The OTU domain of mouse OTU domain-containing protein 4 poses a problem of mixed chemistry. At the site considered here, aromatic and aliphatic side chains lie among charged and polar groups, so a binder must cover nonpolar surface while compensating the polar atoms it takes out of water.

Target sequence: LYRKLVAKDGSCLFRAVAEQVLHSQSRHVEVRMACIRYLRENREKFEAFIEGSFEEYLKRLENPQEWVGQVEISALSLMYRKDFVIYQEPNVSPSHVTENNFPEKVLLCFSNGNHYDIVYPI

Starting antibody Fv: VH: QVQLVQSGAEVKKPGASVKVSCKASGYTFTKHAMHWVRQAPGQGLEWMGRIDTRDDTTKYAPRLQDRVTMTRDTSTSTVYMELSSLRSEDTAVYYCARLPDSKGEDYWGQGTTVTVSS VL: DVVMTQSPLSLPVTLGQPASISCKSSQSSGRFSPITIRHWFQQRPGQSPRRLIYKFQPDSSGVPDRFSGSGSGTDFTLKISRVEAEDVGVYYCMQATIFQTTFGQGTRLEIK

The two are predicted to dock like this:
Amino acid sequence: LYRKLVAKDGSCLFRAVAEQVLHSQSRHVEVRMACIRYLRENREKFEAFIEGSFEEYLKRLENPQEWVGQVEISALSLMYRKDFVIYQEPNVSPSHVTENNFPEKVLLCFSNGNHYDIVYPI
Amino acid sequence: QVQLVQSGAEVKKPGASVKVSCKASGYTFTKHAMHWVRQAPGQGLEWMGRIDTRDDTTKYAPRLQDRVTMTRDTSTSTVYMELSSLRSEDTAVYYCARLPDSKGEDYWGQGTTVTVSS
Amino acid sequence: DVVMTQSPLSLPVTLGQPASISCKSSQSSGRFSPITIRHWFQQRPGQSPRRLIYKFQPDSSGVPDRFSGSGSGTDFTLKISRVEAEDVGVYYCMQATIFQTTFGQGTRLEIK
């Protein structure tokens, strides 16, 4: 496995996904807006897992500095039909964060409590 | 008046399959997922999985994933649960349930007893 | 797999007294732990289960105010401020994520 660095900004998850799915990290805004649209269109699947107002949550998500997490990872997995696997520590088994049984995977490395980079198999 | 009406009791041999139906009424069938929960005699509740009746997507309990299949028929507002390669430990009452992820009333079928014995 | 552990498993209570049931999830904490929703279910003798507590609040107006939930992290609790005869049954904690649902093993509440 090798690690490809992603720009350290508030959009790192969407940059990592944009590379894996759209083959360009620069298309990360497109991925973010598609994710927001997917959540809005599928409110019944996600609303229970969000604290507070769903509309306010989506509005905050438009902010590129907003923290993103399991809800967004789940949405992205369903949108692109890829399961997420996240590495955090050397020699520790990765987290299989989504379990949707898709044949393709998105491999990410999470570091410093706030950053994603891309992982590729060798 | 939401109602979930399940098919009748079944007796099966080990290695066979069982398919339990759950007919829903009193609400818009495609707006709510359906869960399956089983309860072995004298035991607690075990979640088996759910099916989203709008788009047919499913999630299954990891212990059962290779043996359980859930399907739906929107024209009859019916959900099916099929469990294959039955074992004696699969003897249980099987419930379908509408369990909202948000606050609100849950509804359960009457239960279907499946007995697996040689 | 996530394991939900309830205690006690058997709870004899004097009518009119409070009762408390504890539930602990084996799910590890951390950034990638799934967001969880926790519920309590009641199963009266001979009946199907019903949801009693959504997160920490009574699920509907039909659930008496004497039932409440609390918790943080991996631990959460059902409390009944004054047990009544109709409260006899088995109580299950439940944890749901976007991916799966897990029930605790149940606590049998009886009037002594």
């Amino acid at each position: 496995l090798y690690r490809k660095l992603v720009a350290k900004d508030g959009s790192c998850l969407f940059r990592a996904v944009a590379e894996q799915v759209l083959h360009s990290q620069s298309r990360h805004v497109e991925v973010r807006m598609a994710c927001i649209r997917y959540l809005r269109e599928n409110r019944e699947k996600f609303e229970a897992f969000i604290e507070g107002s769903f509309e306010e949550y989506l509005k905050r998500l438009e902010n590129p500095q907003e923290w993103v997490g399991q809800v967004e990872i789940s949405a992205l997995s369903l949108m692109y039909r890829k399961d997420f696997v996240i590495y955090q520590e050397p020699n520790v088994s990765p987290s299989h964060v989504t379990e949707n049984n898709f044949p393709e995977k998105v491999l990410l490395c999470f570091s410093n409590g706030n950053h994603y980079d891309i992982v590729y198999p060798i | 008046q939401v109602q979930l009406v399940q098919s009748g009791a079944e007796v099966k041999k080990p290695g066979a399959s069982v398919k339990v139906s759950c007919k829903a009424s009193g609400y818009t069938f495609t707006k709510h997922a359906m869960h399956w929960v089983r309860q072995a005699p004298g035991q607690g509740l075990e979640w088996m999985g759910r099916i989203d009746t709008r788009d047919d997507t499913t999630k299954y309990a990891p212990r059962l994933q290779d043996r359980v299949t859930m399907t739906r028929d929107t024209s009859t507002s019916t959900v099916y649960m099929e469990l294959s390669s039955l074992r004696s430990e699969d003897t249980a009452v099987y419930y379908c349930a509408r369990l909202p992820d948000s606050k609100g009333e849950d509804y359960w079928g009457q239960g279907t007893t499946v007995t697996v014995s040689s | 797999d996530v394991v939900m552990t309830q205690s006690p498993l058997s709870l004899p209570v004097t009518l009119g007294q409070p009762a408390s049931i504890s539930c602990k999830s084996s799910q590890s904490s951390g950034r990638f732990s799934p967001i969880t929703i926790r519920h309590w279910f009641q199963q009266r003798p001979g009946q199907s289960p019903r949801r009693l507590i959504y997160k920490f609040q009574p699920d509907s107006s039909g659930v008496p105010d004497r039932f409440s939930g609390s918790g943080s992290g991996t631990d959460f609790t059902l409390k009944i401020s004054r047990v009544e005869a109709e409260d006899v049954g088995v109580y299950y904690c439940m944890q749901a994520t976007i991916f799966q649902t897990t029930f605790g093993q149940g606590t049998r509440l009886e009037i002594k």

The prefixes H: and L: mark the binder's heavy and light chains, and unprefixed residues belong to the target. Numbering is sequential along each chain. All structures and effects on binding are computed from a model of the interface rather than measured.

The first step is L:I35V, in CDR-L1, where the isoleucine rests against Phe49 and Gln70. The predicted binding outlook is neutral, and the starting design remains the current lead. Valine keeps Phe49 and loses Gln70, which instead forms a hydrogen bond with the L:Phe32 backbone. The extra carbon of isoleucine appears dispensable.

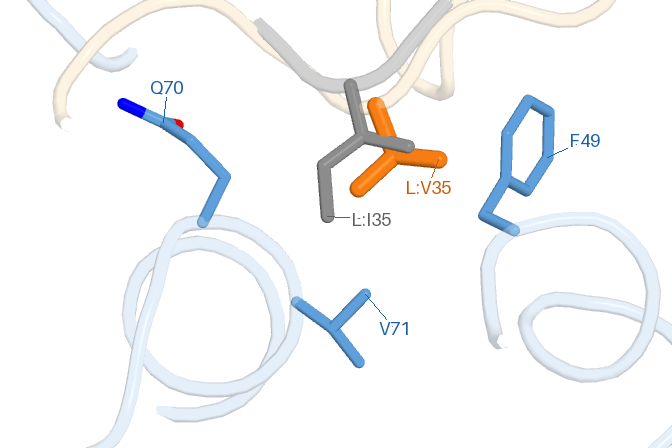
L:I35V beside Phe49, Gln70 and Val71, with the old side chain gray, the new one orange and target residues blue. These views use one predicted model apiece and draw its polar contacts as dashes; the text counts only contacts that most of the models share.

In CDR-L2, L:K55L replaces a lysine that only grazes Ala48. The substitution is predicted to harm binding and is dropped. The variant cannot be placed reliably on the target, so contacts offer no explanation.

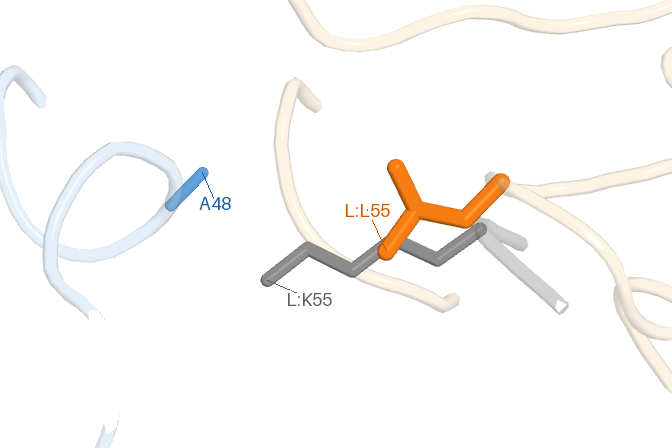
L:K55L, shown with Ala48.

H:A33Y enlarges a CDR-H1 alanine that has no consistent partner on the target. In the model, this binder outperforms the current lead and takes its place. The tyrosine lies against Lys45, which loses its salt bridge to H:Asp55, while L:Lys55 gains a hydrogen bond to the Ala48 backbone. A lysine carries its charge on a hydrocarbon stalk, and the ring plausibly covers surface that alanine cannot reach.

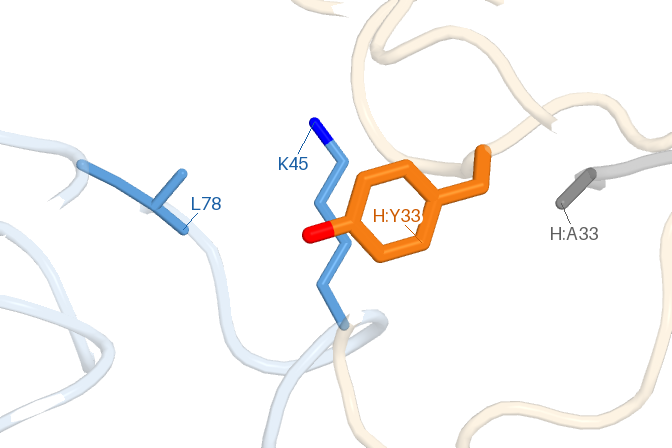
H:A33Y, shown with Lys45 and Leu78.

In the same loop, H:K31D reverses the charge of a lysine that touches Glu44. The prediction flags a possible affinity loss, and lysine stays. The aspartate brings its negative charge close to that of Glu44, a repulsion that probably outweighs a new salt bridge between Glu44 and H:Arg54.

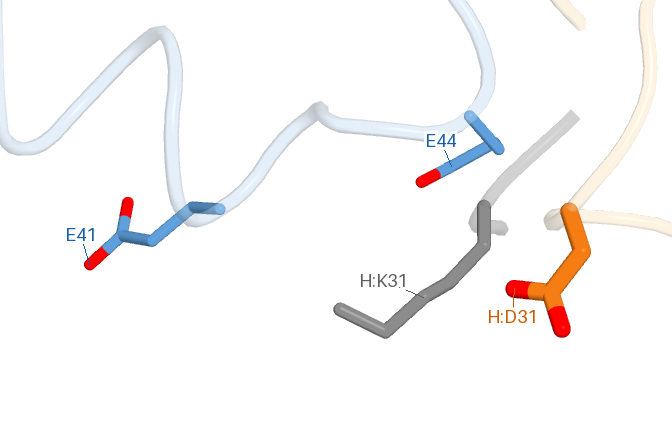
H:K31D, shown with Glu41 and Glu44.

H:P100L replaces a CDR-H3 proline that makes no lasting target contact. The computed binding outlook is positive, and the substitution joins the lead. Leucine merely brushes Glu44 and Ala48, but the L:Arg31 backbone now bonds to Gln70 and L:Ile35 reaches Val71. The benefit may be indirect, with the removal of proline's backbone constraint letting the Fv settle differently.

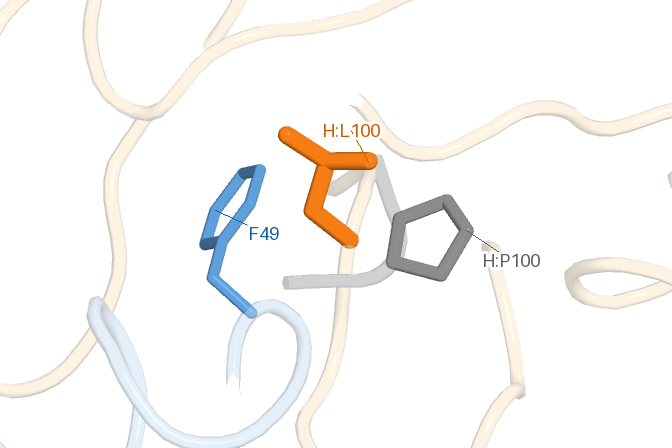
H:P100L, shown with Phe49.

L:I37Y puts an aromatic ring where a CDR-L1 isoleucine meets Ala48 and Phe49. For binding, the change is modelled as harmful, and it is discarded. Tyrosine keeps Phe49 but leaves Ala48, extending to Ile50 and Glu51 and hydrogen bonding to their backbone. The binder shifts, and L:Arg31 and H:Lys59 lose hydrogen bonds. The ring seems too large to fit without disturbing other contacts.

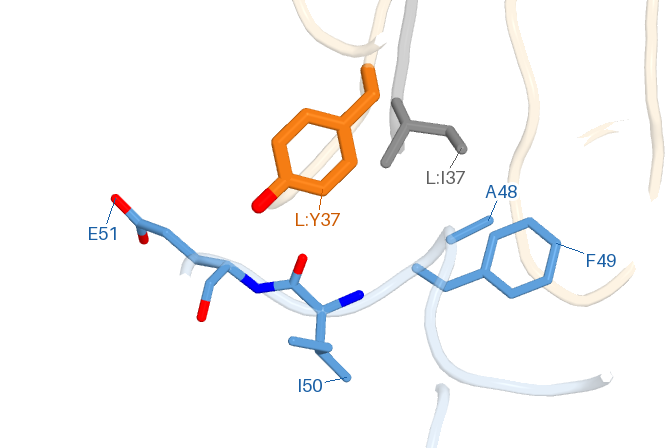
L:I37Y with Ala48, Phe49, Ile50 and Glu51, the old binder superposed on the new pose.

L:F32G removes a CDR-L1 ring nestled among Ile86, Gln88, Ser95, Val97, Phe110 and Tyr116. The variant is predicted to fall far short of the current lead, which stands. Glycine holds no stable contact, and the binder moves on the target. The likely cost is the loss of a buried hydrophobic anchor, perhaps compounded by a more flexible loop.

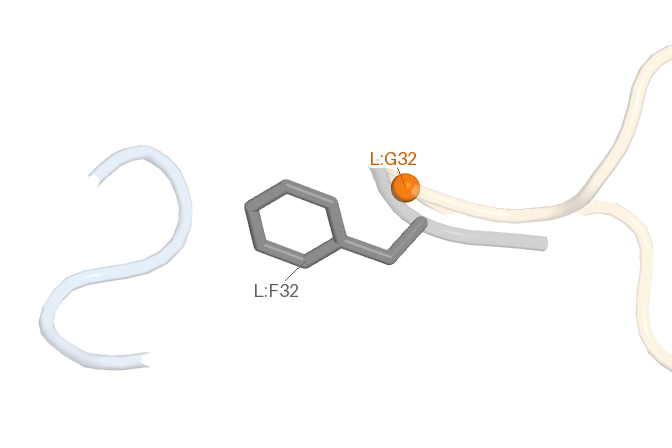
L:F32G, the old binder superposed on the new pose, with no target residue near enough to draw.

In CDR-H2, H:R54H replaces an arginine that hydrogen bonds to Asn42 but sits near the like charge of Lys45. Affinity is expected to change little, and arginine is retained. Histidine only skims Lys45, while H:Asp55 gains a salt bridge to Arg81 and CDR-L1 loses some packing. Relief of repulsion and the new interactions may roughly cancel the losses.

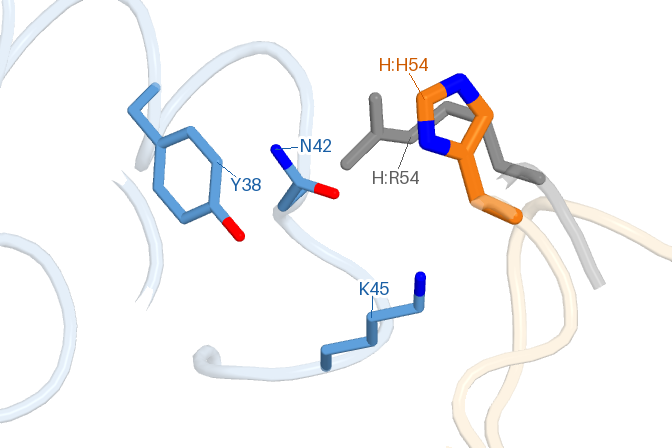
H:R54H, shown with Tyr38, Asn42 and Lys45.

The next step pairs L:I35V with L:I37V. The first isoleucine touches Phe49, Gln70 and Val71, and the second Ala48 and Phe49. The modelled binding outlook is neutral, so the lead is unchanged. Both valines still meet Phe49, although L:Val35 gives up Gln70 and L:Val37 gives up Ala48. Keeping the ring of Phe49 covered may be enough.

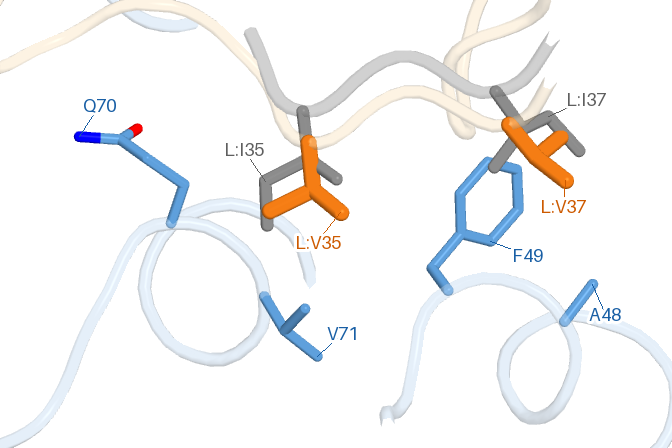
L:I35V and L:I37V, shown with Ala48, Phe49, Gln70 and Val71.

L:I37V is then made alone, shortening the side chain that lies over Ala48 and Phe49. It is computed to be inconsequential for binding and is not adopted at this step. Valine again holds only Phe49, and heavy-chain gains at Lys45 and Arg81 appear to balance losses in CDR-L1.

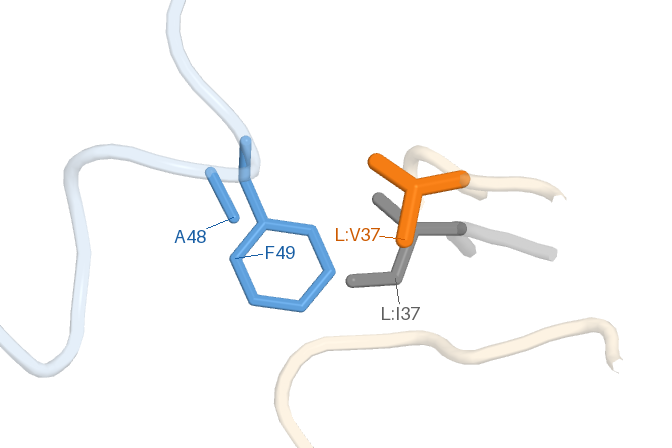
L:I37V, shown with Ala48 and Phe49.

H:S102V, at a CDR-H3 serine touching Glu47, comes together with L:I35V, at the isoleucine against Phe49, Gln70 and Val71. The pair slightly outperforms the current lead in the prediction, and both are carried forward. Each valine keeps its predecessor's partners, so the contacts do not explain the gain. The earlier neutrality of L:I35V hints at H:Val102, but that substitution is never tested alone.

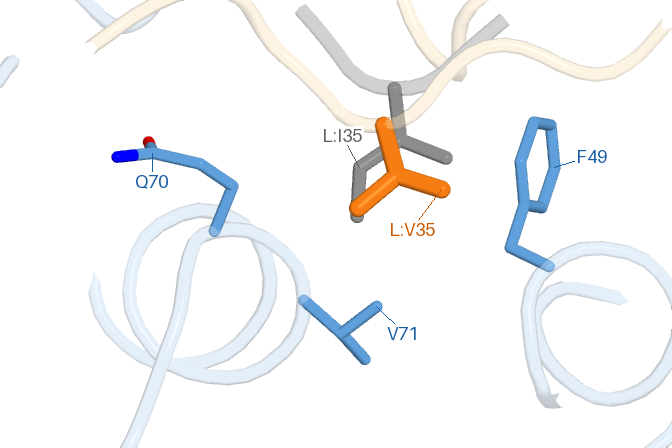
L:I35V, shown with Phe49, Gln70 and Val71.

L:S33G removes a CDR-L1 side chain in glancing contact with Gln70. The calculation suggests no real change in affinity, and serine stays. The backbones of L:Gly33 and L:Phe32 now bond to Gln70, but L:Phe32 loses Tyr116, possibly an even trade.

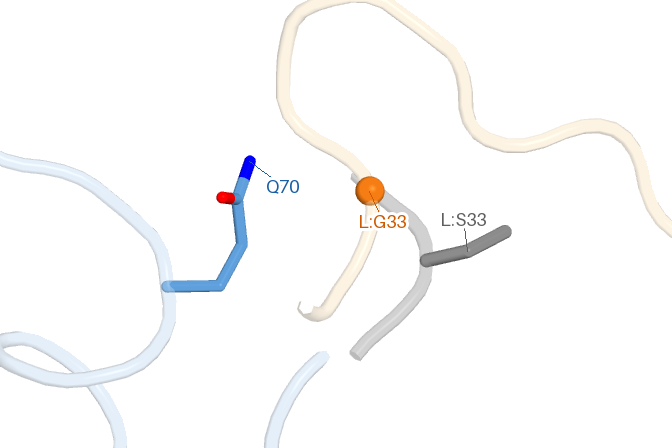
L:S33G, shown with Gln70.

Another step combines L:Q57S, L:I98F and L:F99L. In CDR-L2, L:Gln57 has no regular target partner. In CDR-L3, L:Ile98 touches Phe46 and Phe49, and L:Phe99 touches Ser74, Thr98 and Asn100. The predicted binding outlook is positive, and all three enter the lead. L:Ser57 remains unengaged, L:Phe98 keeps both aromatic partners and adds Gln70, Val71 and Ser74, and L:Leu99 lies against Thr98 and Glu99. H:Lys59 gains hydrogen bonds to Asn100 and the Thr98 backbone. Fuller packing against the helices by the new ring is a plausible cause, though the three contributions cannot be separated.

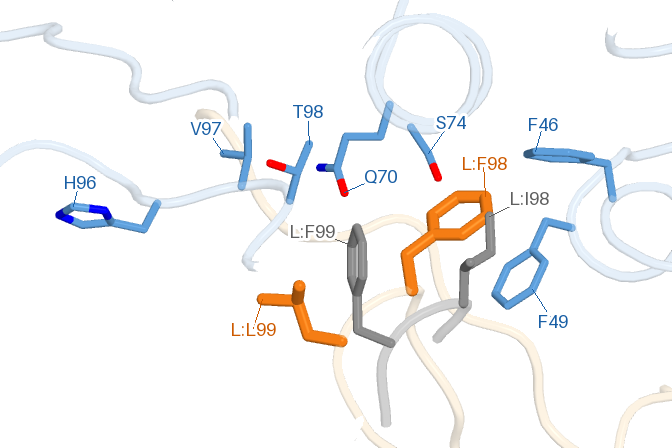
L:I98F and L:F99L, shown with Phe46, Phe49, Gln70, Ser74, His96, Val97 and Thr98.

L:I37V returns on this background, where the isoleucine still meets Ala48 and Phe49. It is predicted to be slightly beneficial for binding and is kept. Valine now holds both partners, and L:Lys55 closes in on Ala48. Since the same substitution was neutral before, its small advantage probably depends on the surrounding changes.

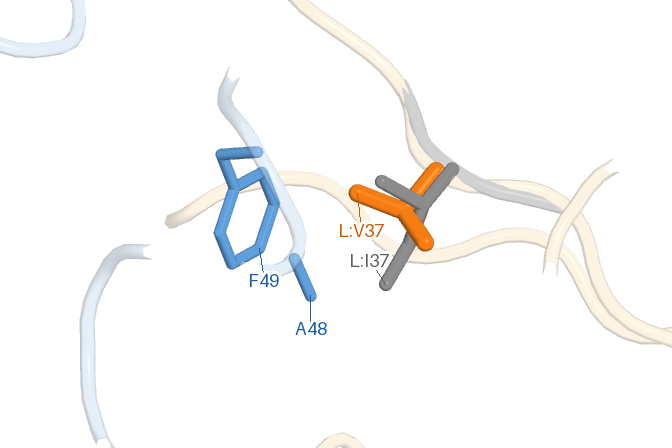
L:I37V, shown with Ala48 and Phe49.

L:S33Q and L:V37W together replace the serine whose backbone bonds to Gln70 and the valine over Ala48 and Phe49. The modelled binder underperforms the current lead by a wide margin, and neither is kept. Glutamine loses the Gln70 bond and only grazes Val97. Tryptophan leaves both of valine's partners for Glu51 and a hydrogen bond to the Ile50 backbone. The resemblance to L:I37Y suggests excess bulk, although the glutamine may share the blame.

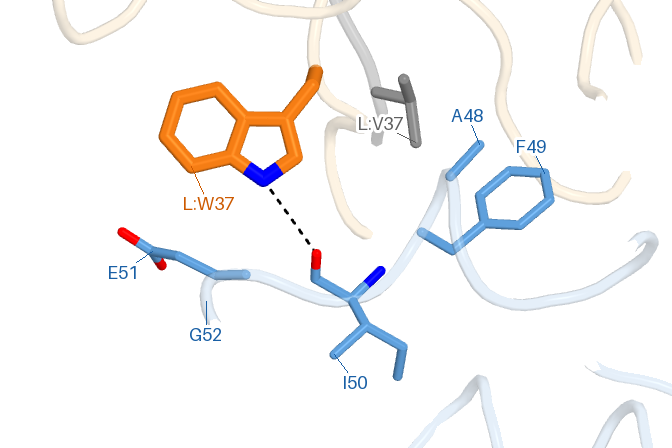
L:V37W, shown with Ala48, Phe49, Ile50, Glu51 and Gly52.

The best design overall carries H:A33Y, H:P100L, H:S102V, L:I35V, L:I37V, L:Q57S, L:I98F and L:F99L. It is predicted to bind far better than the start, with a confidently modelled interface.

Final sequence: VH: QVQLVQSGAEVKKPGASVKVSCKASGYTFTKHYMHWVRQAPGQGLEWMGRIDTRDDTTKYAPRLQDRVTMTRDTSTSTVYMELSSLRSEDTAVYYCARLLDVKGEDYWGQGTTVTVSS VL: DVVMTQSPLSLPVTLGQPASISCKSSQSSGRFSPVTVRHWFQQRPGQSPRRLIYKFSPDSSGVPDRFSGSGSGTDFTLKISRVEAEDVGVYYCMQATFLQTTFGQGTRLEIK

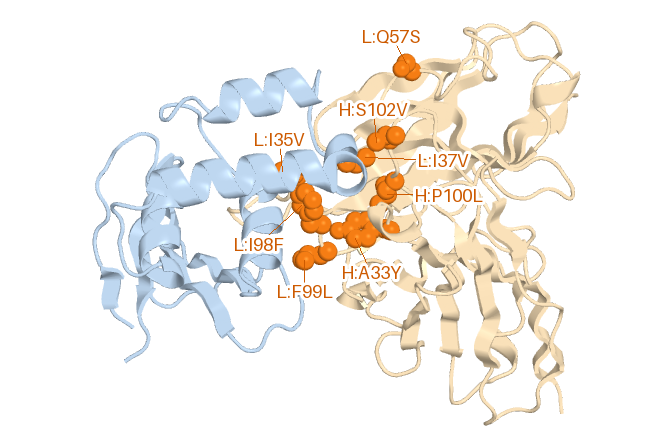
The final complex, with the target pale blue, the binder pale orange and side chains that differ from the start as orange spheres.

Against this target, the predictions favor a hydrophobic center supplied by the light chain. L:Phe32 provides an aromatic anchor against Ile86, Val97 and Phe110. L:Phe98, favored as part of a combination that includes L:Leu99, covers Phe46 and Phe49. Compact branched side chains at L:35 and L:37 flank Phe49, with little to choose between valine and isoleucine.

Around that center, the predictions favor H:Tyr33 against Lys45, whose charge is paired with H:Asp52, and leucine over proline at H:100. They also favor keeping L:Lys55, which in the final model bonds to the backbone of Ala48 and Ile50. H:Lys59 adds hydrogen bonds from Thr98 to Asn100, while H:Asp55 and L:Arg31 form salt bridges with Arg81 and Glu89, though none of these three is varied. The changes to avoid are glycine at L:32, a large aromatic at L:37, leucine at L:55 and a negative charge at H:31 beside Glu44.